User: The target is S-adenosylhomocysteine hydrolase from Betaproteobacteria: MNITSRIKRSVARSKGAVFRPKDFESFGSDASVKRALRELVDTGGLVRLGVGVYAKAKPSVLSGKPIPISPLEVLGPQALQKLGVELRESRQTHDYNTGRSTQVPTGIVVNVGRRRITRRIGFNGKFLQYEHA

The starting antibody Fv, numbered sequentially along each chain, is: VH: QVQLVQSGAEVKKPGASVKVSCKASGYTFKDHNIHWVRQAPGQGLEWMGYIQPNNGKTNYHQNFKDRVTMTRDTSISTAYMELSRLRSDDTAVYYCARDDDDPDMKAALDPWGQGTTVTVSS VL: DIVMSQSPSSLSASVGDRVTITCKSSQSLYDSFYRKYLLAWYQQKPGKSPKLLIYWASDKESGVPDRFSGSGSGTDFTLTISSLQPEDFATYYCQQLGPHSTFGQGTKLEIK

This is the structural model for those sequences.
């Protein structure tokens, strides 16, 4: 079984939806893993959320084109946690949970505390927005 | 200006085939799927399927799967719908229509072509 | 296929009336990725192609008069014309935009 097929099987069996090349380092060289991940993006098994960040894909119900299996507000926090970023409750979510606001949080804003992160994580022109404590 | 312009009216006999064209302008043709919808006289709209112009992949409604072929020529920004083994109840106006294909897209078809009348009579 | 049921099939009304047209789907049209309902409304005048009015169940297309609005959730959706104008006499269709799209059977709006 070639490296692309091995990674595809591993992705399908994973409970998580977000992956990095490092997650497959036991499968082959960094170059071969990255090439396999690009092949999976090209065939619609994965979508790329950012440099070195991939997510499970599904066909869009509207276009049939590959989209992330879950919305960015679900996958973004998973991606940041895989990158070692500690997450905190956003001001919008805090205000909703404490009754200061009835506005349902958008979910695209992620509180990263004092962490300096500049990674662009997103899909089709929508990106995570980082809020700092 | 985004525009879909269809080929002219057709009169066919039962058992023949018809091929309707839909020429797109004003946008990047490969970026949006083309749907085909028909409307028999005095009847409602019936979705037939779509084609993804970037790769040629199609998605047909089960009622047409065995008789319809949707194709495209990206060099002239044109989609085609061919319906074979025509019967009198295939008499209808055939429309092409564009979808939007990104996460901020409209869940809708816009714009529509002007329609192509196909008449199937003995 | 998701069955789309429109009511009424036809409707007579006068200029200035408030008109409501309903569309019911055989299953929820909510999409968890888009977090919206996969439902559009179209207007069609005789001899013309359909014209988009509403997408995502409630979002009004650019250039569509403010008297048109869409609402609803789950399986139940409504198109409302708040004050009917002479140019609004037409046939109206809902559409669900899942992988195998379907239309409602249409509602013909006629002058009383």

Expert: All structures and binding effects here are predictions, and experiments might show otherwise.

User: VH H32 in CDR-H1 only grazes target K65. Does H32W impair binding?

Expert: Yes, predicted binding is severely impaired, and no reliable pose emerges. So marginal a contact does not explain this; the bulky indole may distort the loop.

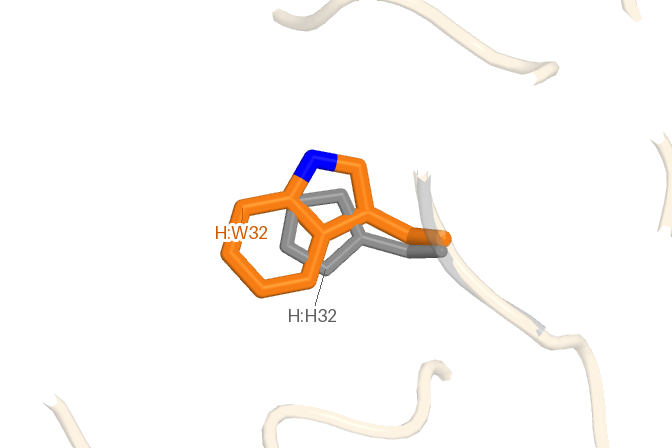
VH H32W overlaid on the earlier pose, with the old side chain gray, the new orange, and target residues, blue in close-ups, too distant to appear. Each close-up shows one of several predicted models, with close polar atoms joined by dashes; a bond that most other predictions lack is treated as absent in the text.

User: VH K30 in CDR-H1 also brushes target K65. Classify K30Y as affinity-enhancing, affinity-reducing, or neutral.

Expert: Strongly affinity-reducing in the prediction. The binder's placement becomes uncertain, and the contacts offer no clear reason.

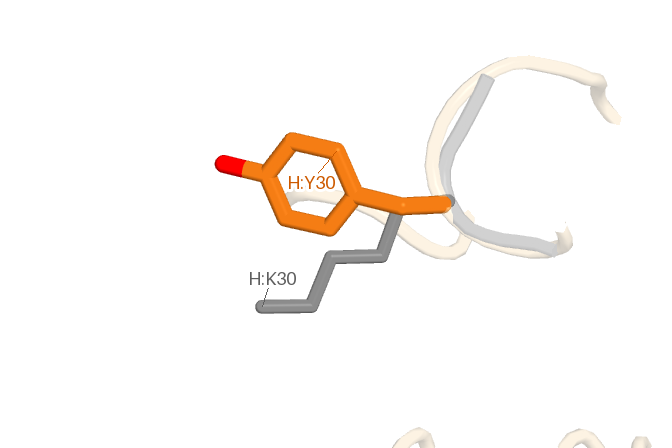
VH K30Y overlaid on the earlier pose, with no target residue nearby.

User: VH P103 in CDR-H3 rests against target N124. Could P103Y give a tighter hold?

Expert: No, a looser hold is expected, with no dependable pose. Proline restricts the backbone, so it may maintain a loop shape that tyrosine cannot.

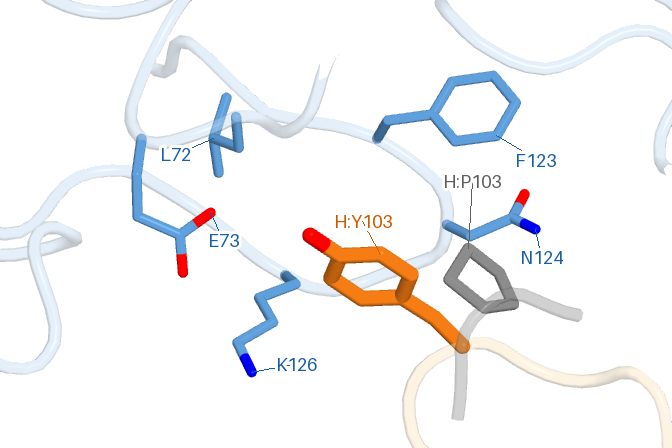
VH P103Y with target L72, E73, F123, N124 and K126.

User: Back at VH H32, on the fringe of target K65, does H32Y impair binding?

Expert: Yes, modelled binding falls sharply, and the docking is unresolved. Both tyrosine and tryptophan fare badly, suggesting little room for rings larger than histidine's.

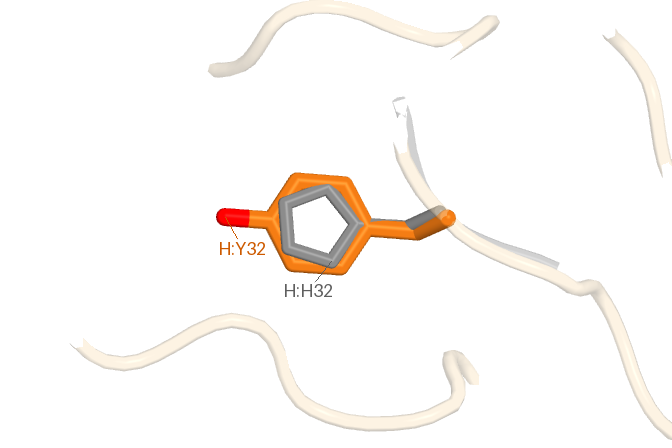
VH H32Y overlaid on the earlier pose, with no target residue nearby.

User: VL P99 in CDR-L3 sits against target V61. How would you classify P99L?

Expert: As reducing predicted affinity. No trustworthy pose remains. Leucine is also nonpolar, so its shape may suit this spot poorly.

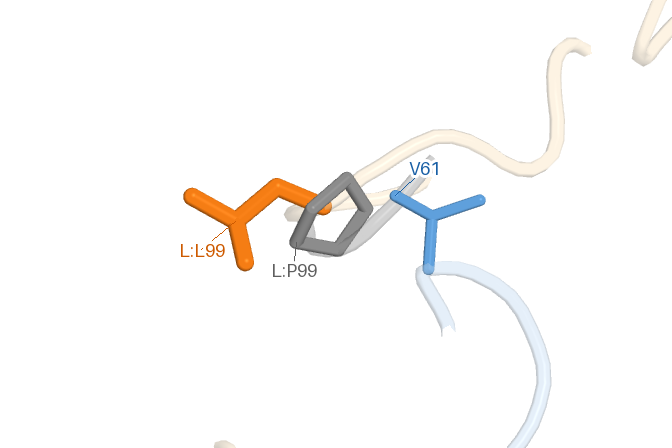
VL P99L with target V61.

User: VL R35 in CDR-L1 lies against target E73 and forms a salt bridge with it. Could R35N tighten the hold?

Expert: No, the computed hold is far looser, and the pose is uncertain. Short, neutral asparagine cannot form that salt bridge, which probably explains the loss.

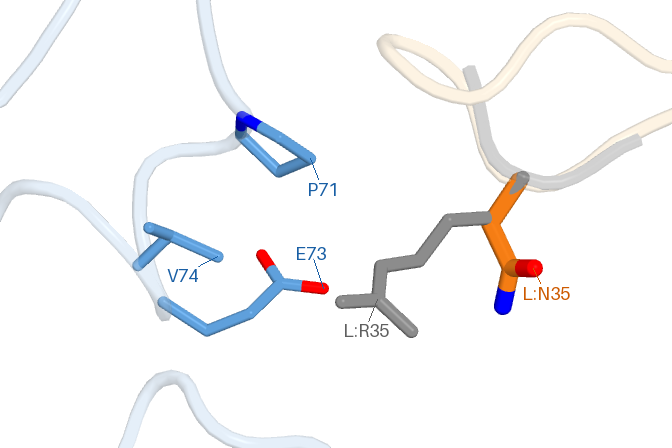
VL R35N overlaid on the earlier pose, with target P71, E73 and V74.

User: VH M105 in CDR-H3 lightly contacts target L62. Does M105D impair binding?

Expert: Yes, predicted binding is much weaker, without a settled pose. Placing a carboxylate near that leucine likely costs hydration with little in return.

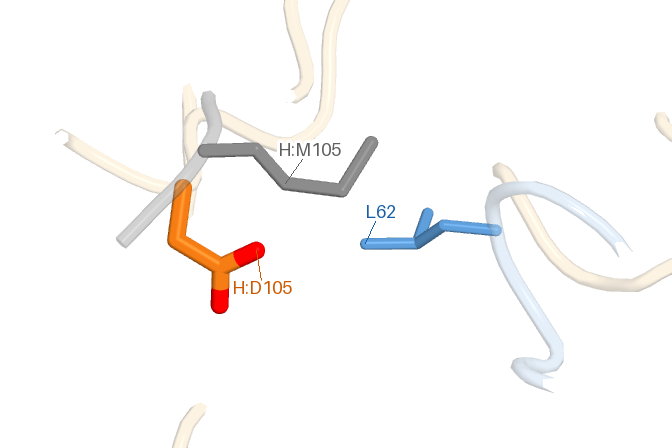
VH M105D overlaid on the earlier pose, with target L62.

User: VL W56 in CDR-L2 presses against target L62. Classify the W56L variant.

Expert: Heavily affinity-reducing, as modelled. The binder cannot be placed reliably. Leucine keeps the hydrophobic character but probably cannot replace the broad face of the indole.

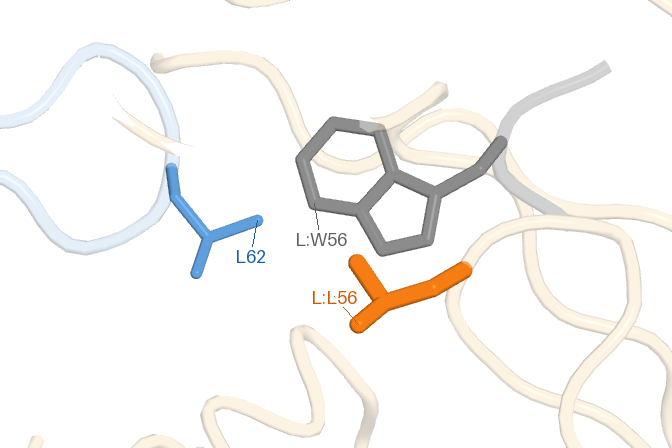
VL W56L with target L62.

User: VH D102 in CDR-H3 just reaches target N124. Could D102S give a tighter hold?

Expert: Yes, a tighter hold is predicted, and this variant becomes the current lead. Serine also only skims target N124, so the contacts do not explain the gain. Removing a charge from this acidic loop might help in this background.

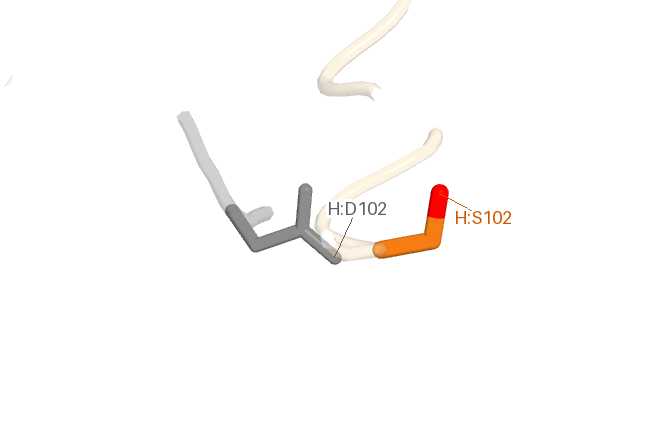
VH D102S, with the old binder overlaid on the new pose and no target residue nearby.

User: VL F33 in CDR-L1 lies across target I67, P68, S70 and P71. Does adding F33Y impair binding?

Expert: No, it improves predicted binding and joins VH D102S in the current lead. Tyrosine keeps those contacts and reaches target K58, while VL Y34 replaces VL L38 against target V61. The ring likely preserves the packing as its hydroxyl extends toward a more polar edge.

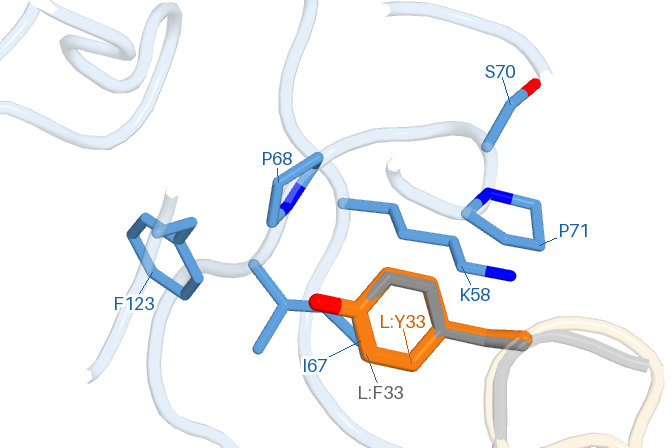
VL F33Y with target K58, I67, P68, S70, P71 and F123.

User: VL P99 still meets target V61. How does P99I classify?

Expert: Neutral for computed affinity, so proline stays. Isoleucine contacts target V61 too, though VL Y34 stops doing so. Its branching may fit better than leucine's, but the two substitutions are made in different backgrounds.

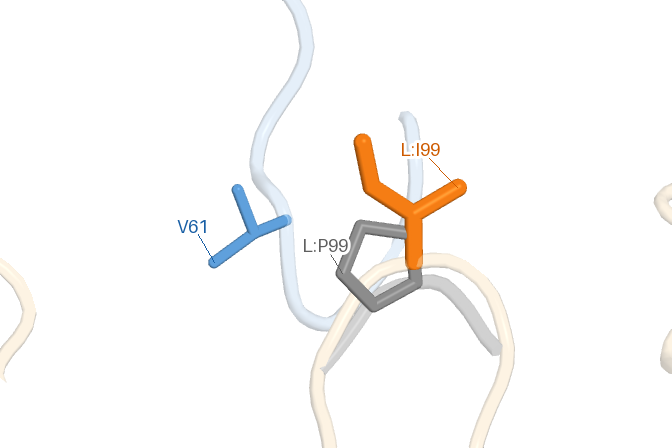
VL P99I with target V61.

User: VL Y33 covers target K58, I67, P68, S70 and P71. Could Y33E strengthen the hold?

Expert: No, a much looser hold is expected, and no convincing pose appears. Despite the nearby lysine, this largely nonpolar patch probably suits a ring far better than a carboxylate.

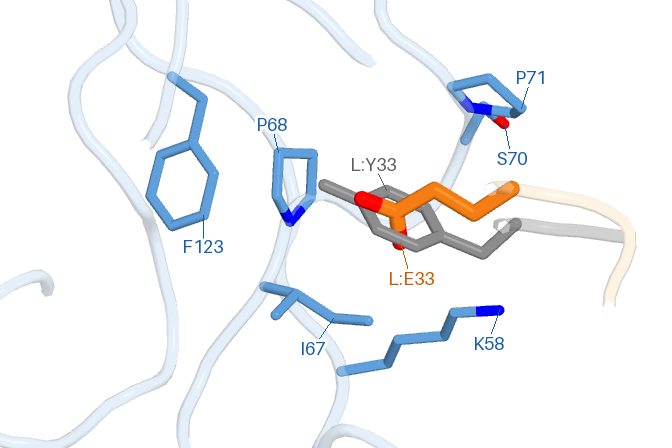
VL Y33E overlaid on the earlier pose, with target K58, I67, P68, S70, P71 and F123.

User: VH D99 in CDR-H3 makes only glancing contact with target L62 and S63. Does D99L impair binding?

Expert: No, modelled binding improves, and the substitution enters the current lead. Leucine nestles against both residues, and VL D31 and VL L38 gain contact with target V61. Exchanging a charge for a hydrocarbon side chain plausibly completes the nonpolar pocket around target L62.

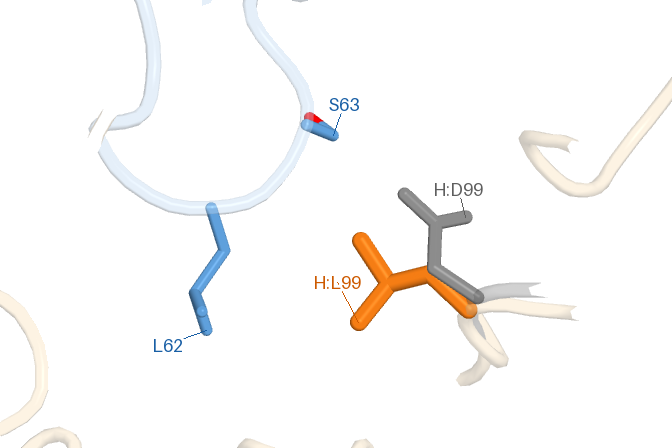
VH D99L with target L62 and S63.

User: VH A107 in CDR-H3 also sits against target L62. Classify the A107G variant.

Expert: Neutral in the prediction, so alanine is kept. Glycine scarcely reaches target L62, but VH N33 now leans on target S63, perhaps offsetting the missing methyl group.

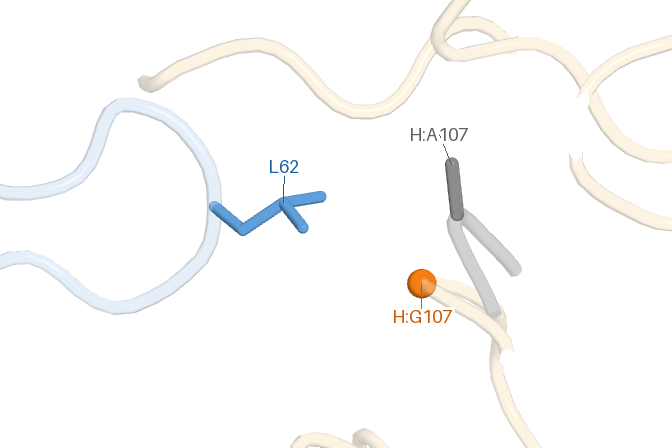
VH A107G with target L62.

User: Returning to VL Y33, over target K58, I67, P68, S70 and P71, could Y33N give a tighter hold?

Expert: No, the predicted hold is looser. Asparagine retains only target K58 and I67, and VL D31 loses contact with target V61. The small amide seems unable to span the patch as a ring does.

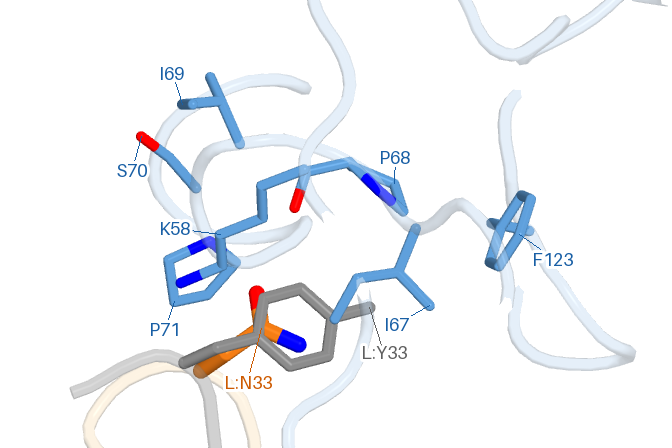
VL Y33N with target K58, I67, P68, I69, S70, P71 and F123.

User: VH S102 hardly contacts target N124. Does reverting it with S102D impair binding?

Expert: No; computed binding is left about intact, and serine stays. Aspartate makes no persistent target contact. Serine's earlier advantage may depend on the background, perhaps mattering less once the nearby charge of VH D99 is gone. VH Y50 also loses its hydrogen bond to the target S63 backbone, at no evident cost.

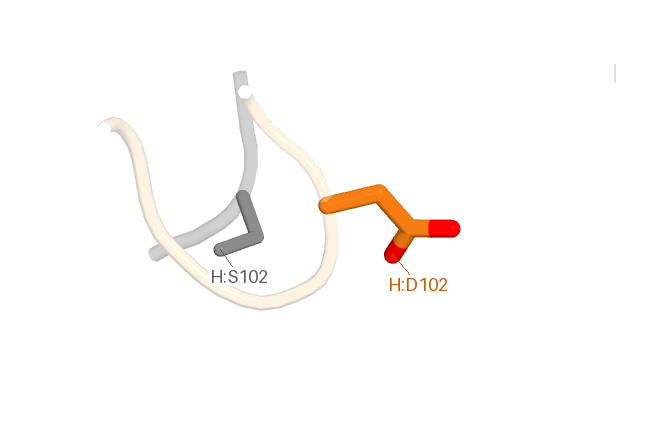
VH S102D, with no target residue close enough to draw.

User: Which design ranks best overall?

Expert: The one carrying VH D99L, VH D102S and VL F33Y. It has a confidently modelled interface and is predicted to bind far better than the start: VH: QVQLVQSGAEVKKPGASVKVSCKASGYTFKDHNIHWVRQAPGQGLEWMGYIQPNNGKTNYHQNFKDRVTMTRDTSISTAYMELSRLRSDDTAVYYCARLDDSPDMKAALDPWGQGTTVTVSS VL: DIVMSQSPSSLSASVGDRVTITCKSSQSLYDSYYRKYLLAWYQQKPGKSPKLLIYWASDKESGVPDRFSGSGSGTDFTLTISSLQPEDFATYYCQQLGPHSTFGQGTKLEIK

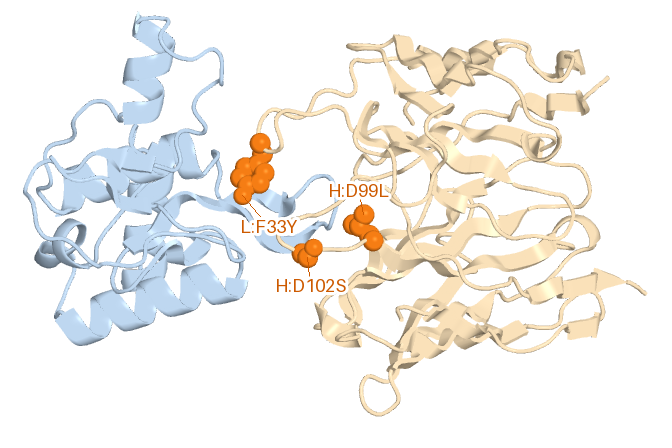
The final complex, with the target pale blue, the binder pale orange and the substituted side chains as orange spheres.

User: What does this target want from a binder?

Expert: The predictions favor a nonpolar enclosure for the target loop bearing V61 and L62. VH L99, M105 and A107 join VL Y34, L38 and W56 around target L62, while VL D31, Y34, L38 and P99 meet target V61. Hydrophobic side chains are preferred at VH 99 and 105, and a broad ring at VL 56. VH 107 tolerates glycine, and VL 99 isoleucine.

They also favor an aromatic residue at VL 33, with tyrosine the best of those tried, to cover target K58, I67, P68, S70 and P71. Polar contacts complete the site. VL R35 forms a salt bridge with target E73, and VH D101 with target K65. VH N33, Y50 and Q52 hydrogen-bond to the target S63 backbone, VL Y34 to target S60, and the backbones of VH D31 and P103 to target K65 and K126, respectively.

The predictions argue against acidic residues beside target L62 or at VL 33, asparagine at VL 33 or 35, and leucine at VL 56 or 99. They also disfavor large aromatics at VH 30, 32 and 103, even though the first two positions have little direct contact with the target.